Interviewer: The target is UPF0235 protein LCC11_36_59, from Verrucomicrobiota: MAELNVRVIPNASRDEIVGWHAGALKIKTAVAPESGKANKAICALLAKHLGLPKRAVSVLRGQTNSQKCLLVEGLSEAELRERLGG

The starting nanobody, numbered sequentially along its chain: QVQLAESGGGLVQAGGSLRLSCAASGRTFSLNYMGWFRQAPGKERDFVAGIVLGVGSTYYADSVKGRFTITRDNYKNTLYLQMDSLKPEDTAVYYCKGSSIDPDTLKKTDVWGQGTLVTVSS

Backbone model:
Amino acid sequence: MAELNVRVIPNASRDEIVGWHAGALKIKTAVAPESGKANKAICALLAKHLGLPKRAVSVLRGQTNSQKCLLVEGLSEAELRERLGG
Amino acid sequence: QVQLAESGGGLVQAGGSLRLSCAASGRTFSLNYMGWFRQAPGKERDFVAGIVLGVGSTYYADSVKGRFTITRDNYKNTLYLQMDSLKPEDTAVYYCKGSSIDPDTLKKTDVWGQGTLVTVSS
């Protein structure tokens, strides 16, 4: 399992993994910044991108913060970097 | 139980092209991810390219970006690696990898093919 720092940009036109910036993965979401819905959308987007079951990605810290730490189960840190470019 | 069999390796001159194939058989519907890795003599097995099954996202090692293309034929259950502009440093045994992850336990299981040798001469 691996930890992943992200910065969430809410109220975007669509959900999108933008890329790395300052050690965090920037992710846009069309979902409003309500804590439960935006977090679920971001985790689902990442799980789909990584080829993982939905439950493999969860918020570890920062549930109500635009800068979050996610937990990714089922991949090593090296495998995560292979699939995210960082 | 998934079985992988690579083919298409051989000797090629620098600047040339090869296409590798990896035929998957057995319980292939359980796979979430497939990829190519390579191992030069005395080196660790290195990532080359990968593809997420379903959504189809692809990934490449920096050393092969722009030269190699990973594709999959779902009807034939076959993974391909098109290798263009080959260099002597691409010489290695190339391995196909398949991965599945249990949606309940999140346990990842990897399966590997036997490997196919690619030799690039100058």

Designer: Every structure and effect on binding here is a computer prediction, not a measurement.

Interviewer: The first step is L106H, in the binder's CDR3. What happens?

Designer: Predicted binding is weaker, so leucine stays. Histidine keeps leucine's packing against target P53, R55, A56 and E73 and adds a hydrogen bond to E73, but binder D104 loses its backbone hydrogen bond to R55. A polar ring may fit this patch less comfortably.

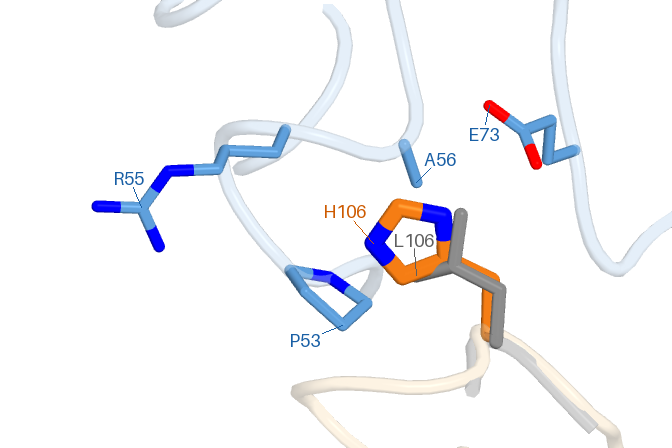
L106H beside target P53, R55, A56 and E73, with the old side chain gray, the new one orange and target residues blue. Here and below, any dashes link polar atoms that lie close in one sampled model; the description keeps to bonds found in a majority of the models.

Interviewer: What about I101L, in the same loop?

Designer: It is predicted to be tolerated, with no real gain, so isoleucine remains. Both isomers rest against target P53 and G74. Leucine also reaches target L52, and binder N32 gains a hydrogen bond to the target's G51 backbone, without apparent benefit.

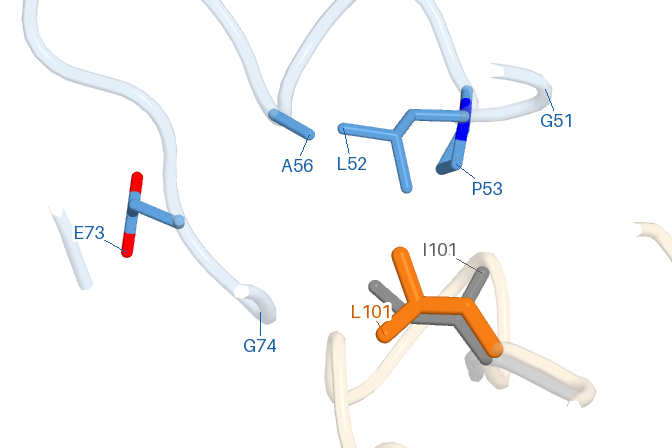
I101L with target G51, L52, P53 and G74.

Interviewer: And L106G?

Designer: That is predicted to be harmful and is dropped. Glycine has no side chain to cover the patch leucine occupies, and only grazes target R55 and G74. The lost packing is the likely cost.

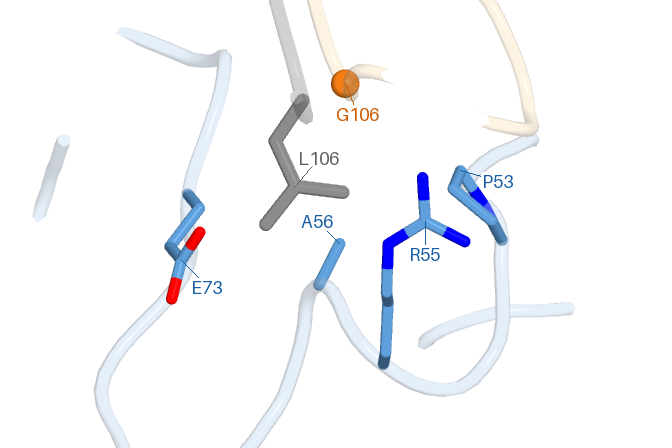
L106G with target P53, R55, A56 and E73.

Interviewer: How does N32R, in CDR1, fare?

Designer: It is predicted to be severely damaging, so asparagine stays. Binder N32 only brushes target G51, yet with arginine no reliable binding arrangement emerges. There may be too little room for a long, charged side chain.

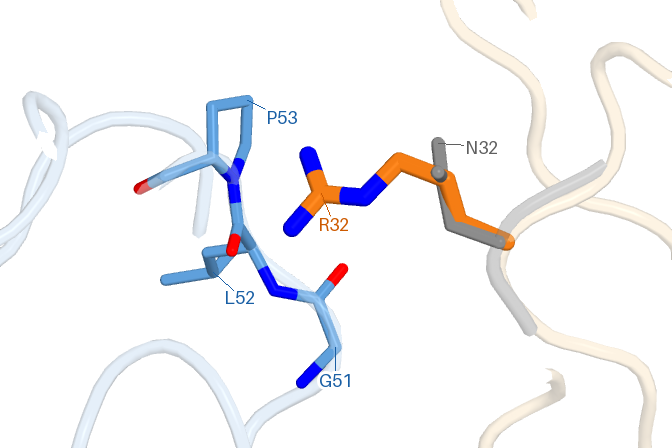
N32R laid onto the earlier design's pose, near target G51, L52 and P53.

Interviewer: What does V52L do in CDR2?

Designer: Predicted binding is stronger, making this the best design so far. Both side chains lie against target G51, and leucine's extra reach may make the fit snugger. Binder N32 also gains the hydrogen bond to G51's backbone, though that appeared with I101L too and brought no improvement there.

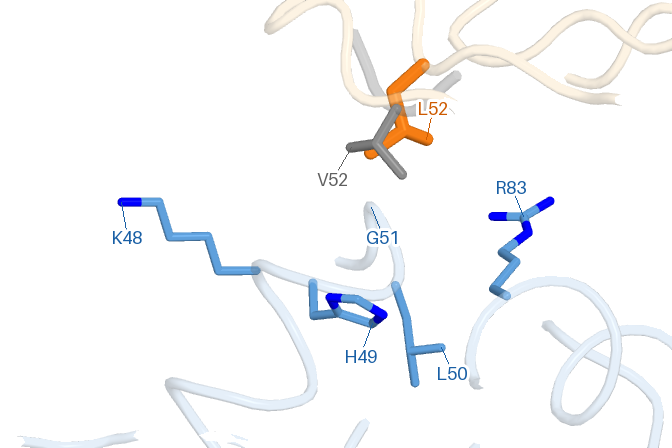
V52L with target K48, H49, L50, G51 and R83.

Interviewer: Building on that, what about K108N in CDR3?

Designer: The mutation is predicted to be advantageous and is carried forward. Lysine packs against target L75 and E79 and forms a salt bridge with E79, whereas asparagine hydrogen-bonds to E79. Binder S99 gains a hydrogen bond to target R83, although binder K97 now lies near that like charge. The shorter side chain may let the loop settle better, outweighing the lost salt bridge.

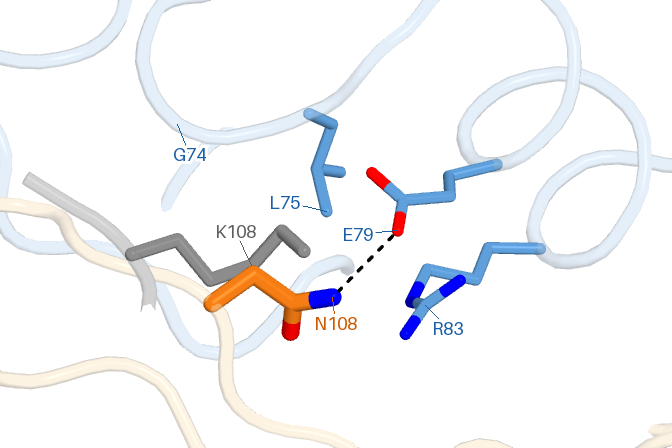
K108N with target G74, L75, E79 and R83.

Interviewer: The next step is I101V. What is the result?

Designer: Predicted binding is much weaker, so it is discarded. Isoleucine now touches target L52 and L75, while valine, one carbon smaller, reaches only L52. The bond from binder S99 to target R83 disappears, despite new contacts from binder N32 and Y59. Since leucine was tolerated earlier, hydrophobic reach seems to matter here.

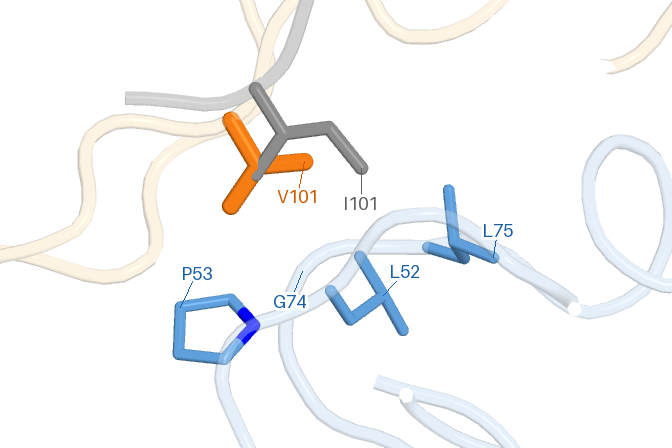
I101V with target L52, P53, G74 and L75.

Interviewer: And N108Q?

Designer: It is predicted to be very harmful, and asparagine is retained. The hydrogen bond to target E79 goes, glutamine finds no lasting contact, and the binder shifts position. Both carry an amide, so the extra carbon probably misplaces it.

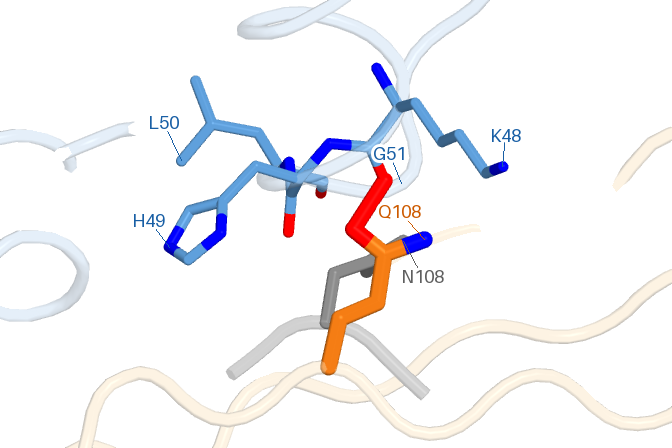
N108Q with the old binder laid onto the new pose, near target K48, H49, L50 and G51.

Interviewer: What happens with N32Y?

Designer: Predicted binding is far weaker, so N32 stays. Asparagine now hydrogen-bonds to the target's G51 backbone, and tyrosine leaves the complex without a dependable pose. Taken with arginine, this suggests a site that dislikes bulk.

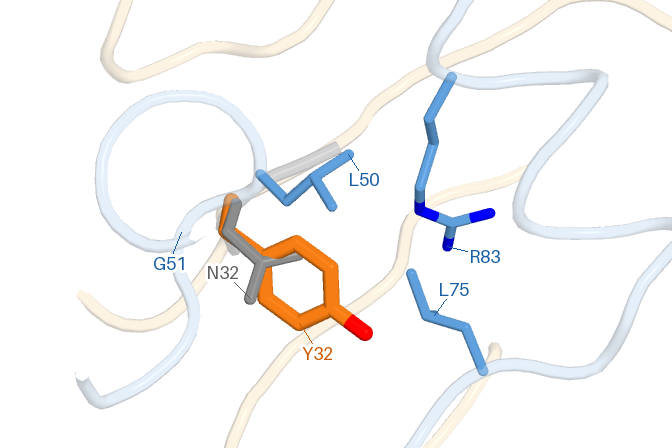
N32Y laid onto the earlier design's pose, near target L50, G51, L75 and R83.

Interviewer: How about L106Y?

Designer: This is predicted to be highly damaging and is set aside. Leucine's packing on target P53, R55, A56 and E73 gives way to an uncertain pose. With glycine and histidine also losing, the patch appears to prefer a medium-sized aliphatic side chain.

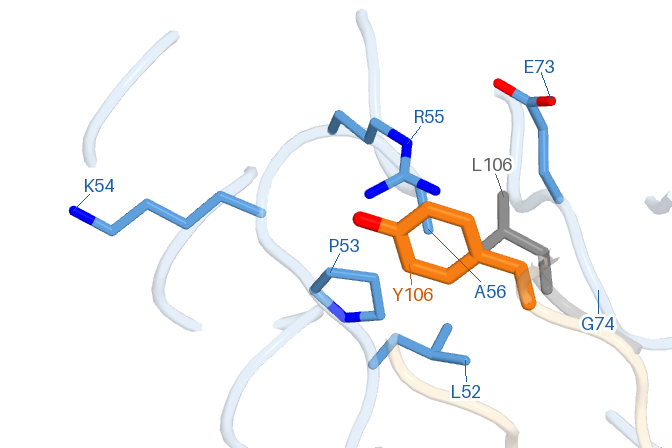
L106Y laid onto the earlier design's pose, near target P53, R55, A56 and E73.

Interviewer: Further along CDR3, what does D110P do?

Designer: Predicted binding is much weaker, and aspartate remains. It sits near target E79, so removing its negative charge could ease repulsion, but proline makes no stable contact and the binder moves. Proline restricts the backbone and may distort the loop's base, masking any benefit.

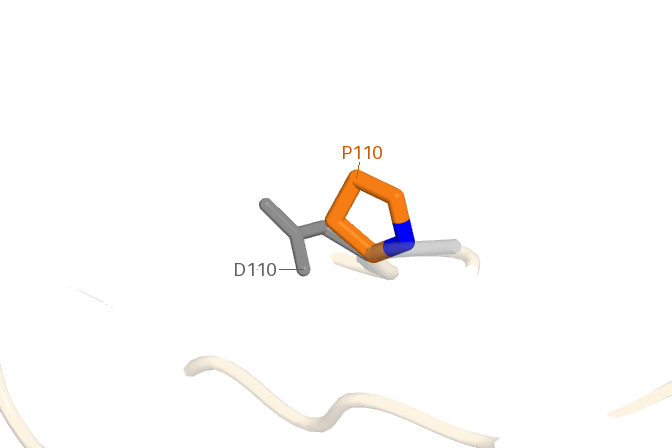
D110P with the old binder laid onto the new pose, with no target residue close enough to draw.

Interviewer: And S57A, in CDR2?

Designer: It is predicted to be helpful and joins V52L and K108N in the best design so far. Serine and alanine both just skim target H49, so the contacts don't explain why losing the hydroxyl helps.

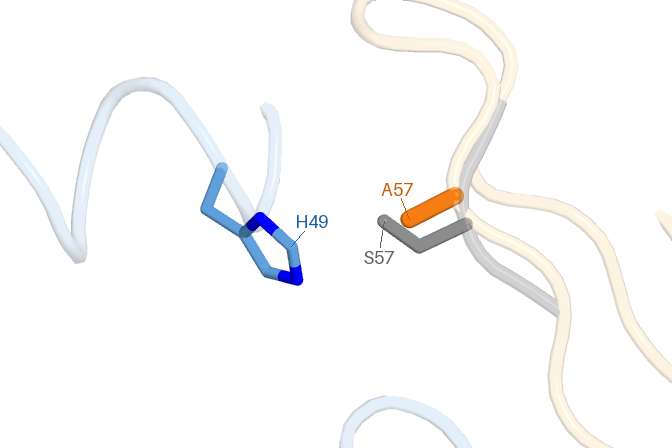
S57A beside target H49.

Interviewer: What comes of P103K, in CDR3?

Designer: The mutation is predicted to be very damaging and is not kept. Proline makes a backbone hydrogen bond to target R55, while the lysine variant has no convincing pose. Proline may hold the loop in shape, and a positive charge near R55 could also be unwelcome.

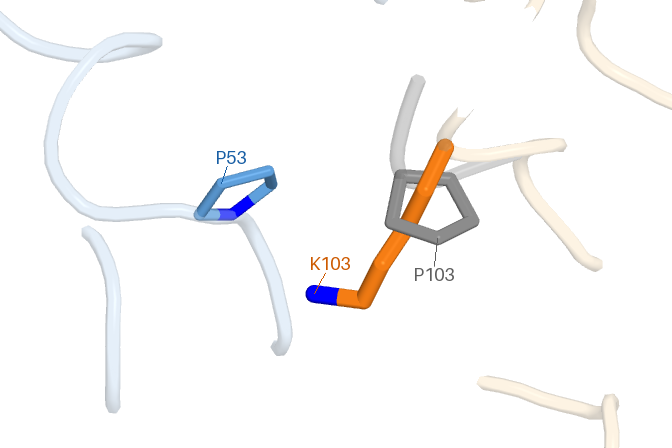
P103K laid onto the earlier design's pose, near target P53.

Interviewer: How does Y59W fare in CDR2?

Designer: Predicted binding is far weaker, so tyrosine stays. It hydrogen-bonds to target H49 and packs against R83, L84 and G85. Tryptophan bonds to the E82 backbone instead and packs against E82, R83 and G85, losing H49 and L84. Its larger, rigid ring may fit poorly.

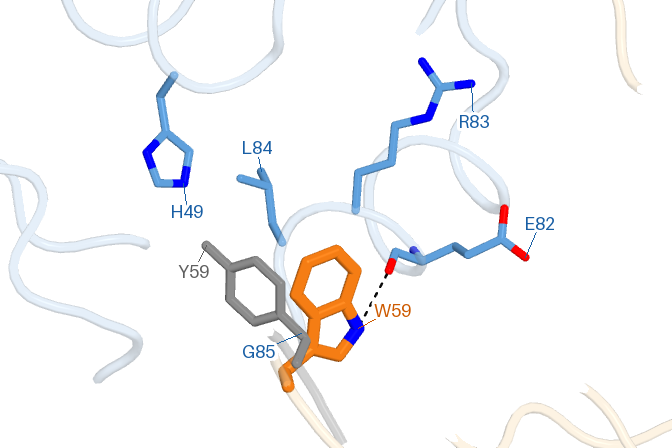
Y59W with target H49, E82, R83, L84 and G85.

Interviewer: And Y59R?

Designer: That is predicted to be advantageous and is adopted. Like tryptophan, arginine gives up target H49 and bonds to the E82 backbone, so that exchange cannot explain the difference. Arginine packs against E82 and G85 too, but keeps L84 rather than R83. Its flexibility, and its positive charge near acidic E82, may suit the site.

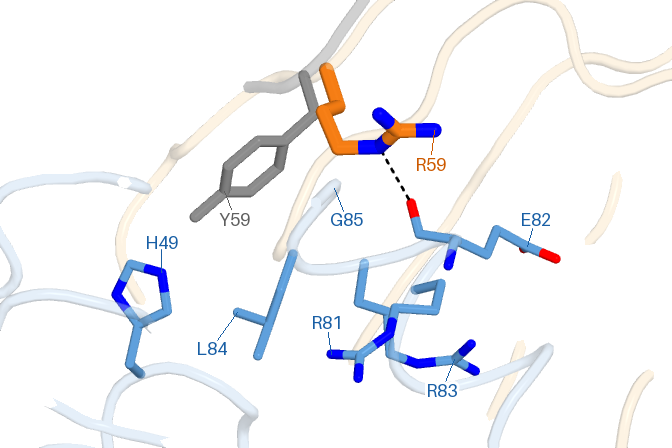
Y59R with target H49, E82, R83, L84 and G85.

Interviewer: What about Y33E, in CDR1?

Designer: It is predicted to be extremely harmful, so tyrosine is retained. Binder Y33 hydrogen-bonds to target E82 and packs against E82 and R83. Glutamate gives no trustworthy pose, plausibly because it removes the ring and brings a negative charge toward E82.

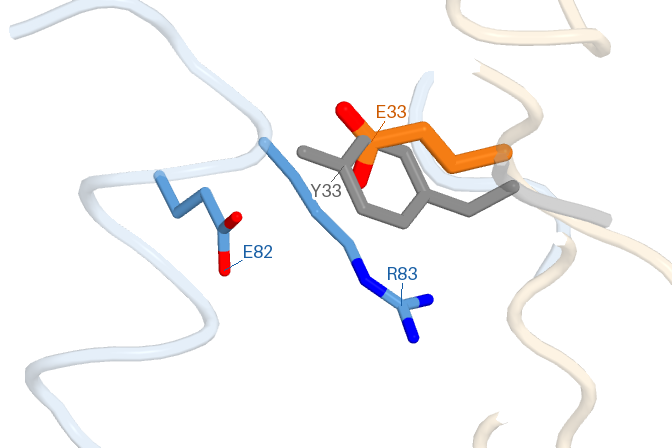
Y33E with target E82 and R83.

Interviewer: Which design is best overall?

Designer: The one carrying V52L/S57A/Y59R/K108N. Its predicted binding is much stronger than the starting design's, and its interface is modelled with confidence.

Its sequence is: QVQLAESGGGLVQAGGSLRLSCAASGRTFSLNYMGWFRQAPGKERDFVAGILLGVGATRYADSVKGRFTITRDNYKNTLYLQMDSLKPEDTAVYYCKGSSIDPDTLKNTDVWGQGTLVTVSS

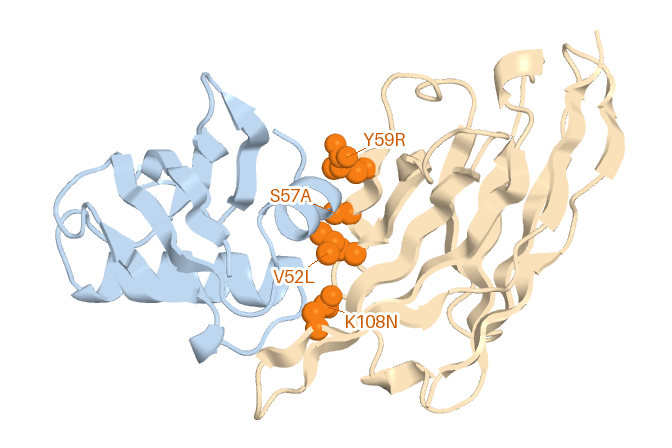
The whole final complex, with the target pale blue, the binder pale orange and side chains that differ from the start as orange spheres.

Interviewer: What does this target want from a binder?

Designer: Around target E82 and R83, the predictions favor tyrosine at binder position 33 and a flexible arginine at 59. Framework F37 and F47 also pack against E82, K97 forms a salt bridge with it, and S99 hydrogen-bonds to R83, though these four are untested by mutation.

Along target H49 to A56, they favor aliphatic side chains of the right size: leucine at binder positions 52 and 106, and isoleucine or leucine at 101. Binder P103 and D104 hold target R55 through backbone hydrogen bonds. Short amides suit binder positions 32 and 108, bonding to the target's G51 backbone and E79 respectively, and alanine is preferred to serine at 57.

The predictions argue against bulk at 32, shrinking 101 or 106, rings at 106, tryptophan at 59, glutamate at 33, lysine at 103, longer side chains at 108 and proline at 110. Overall, they appear to favor a close fit over any single added hydrogen bond or salt bridge.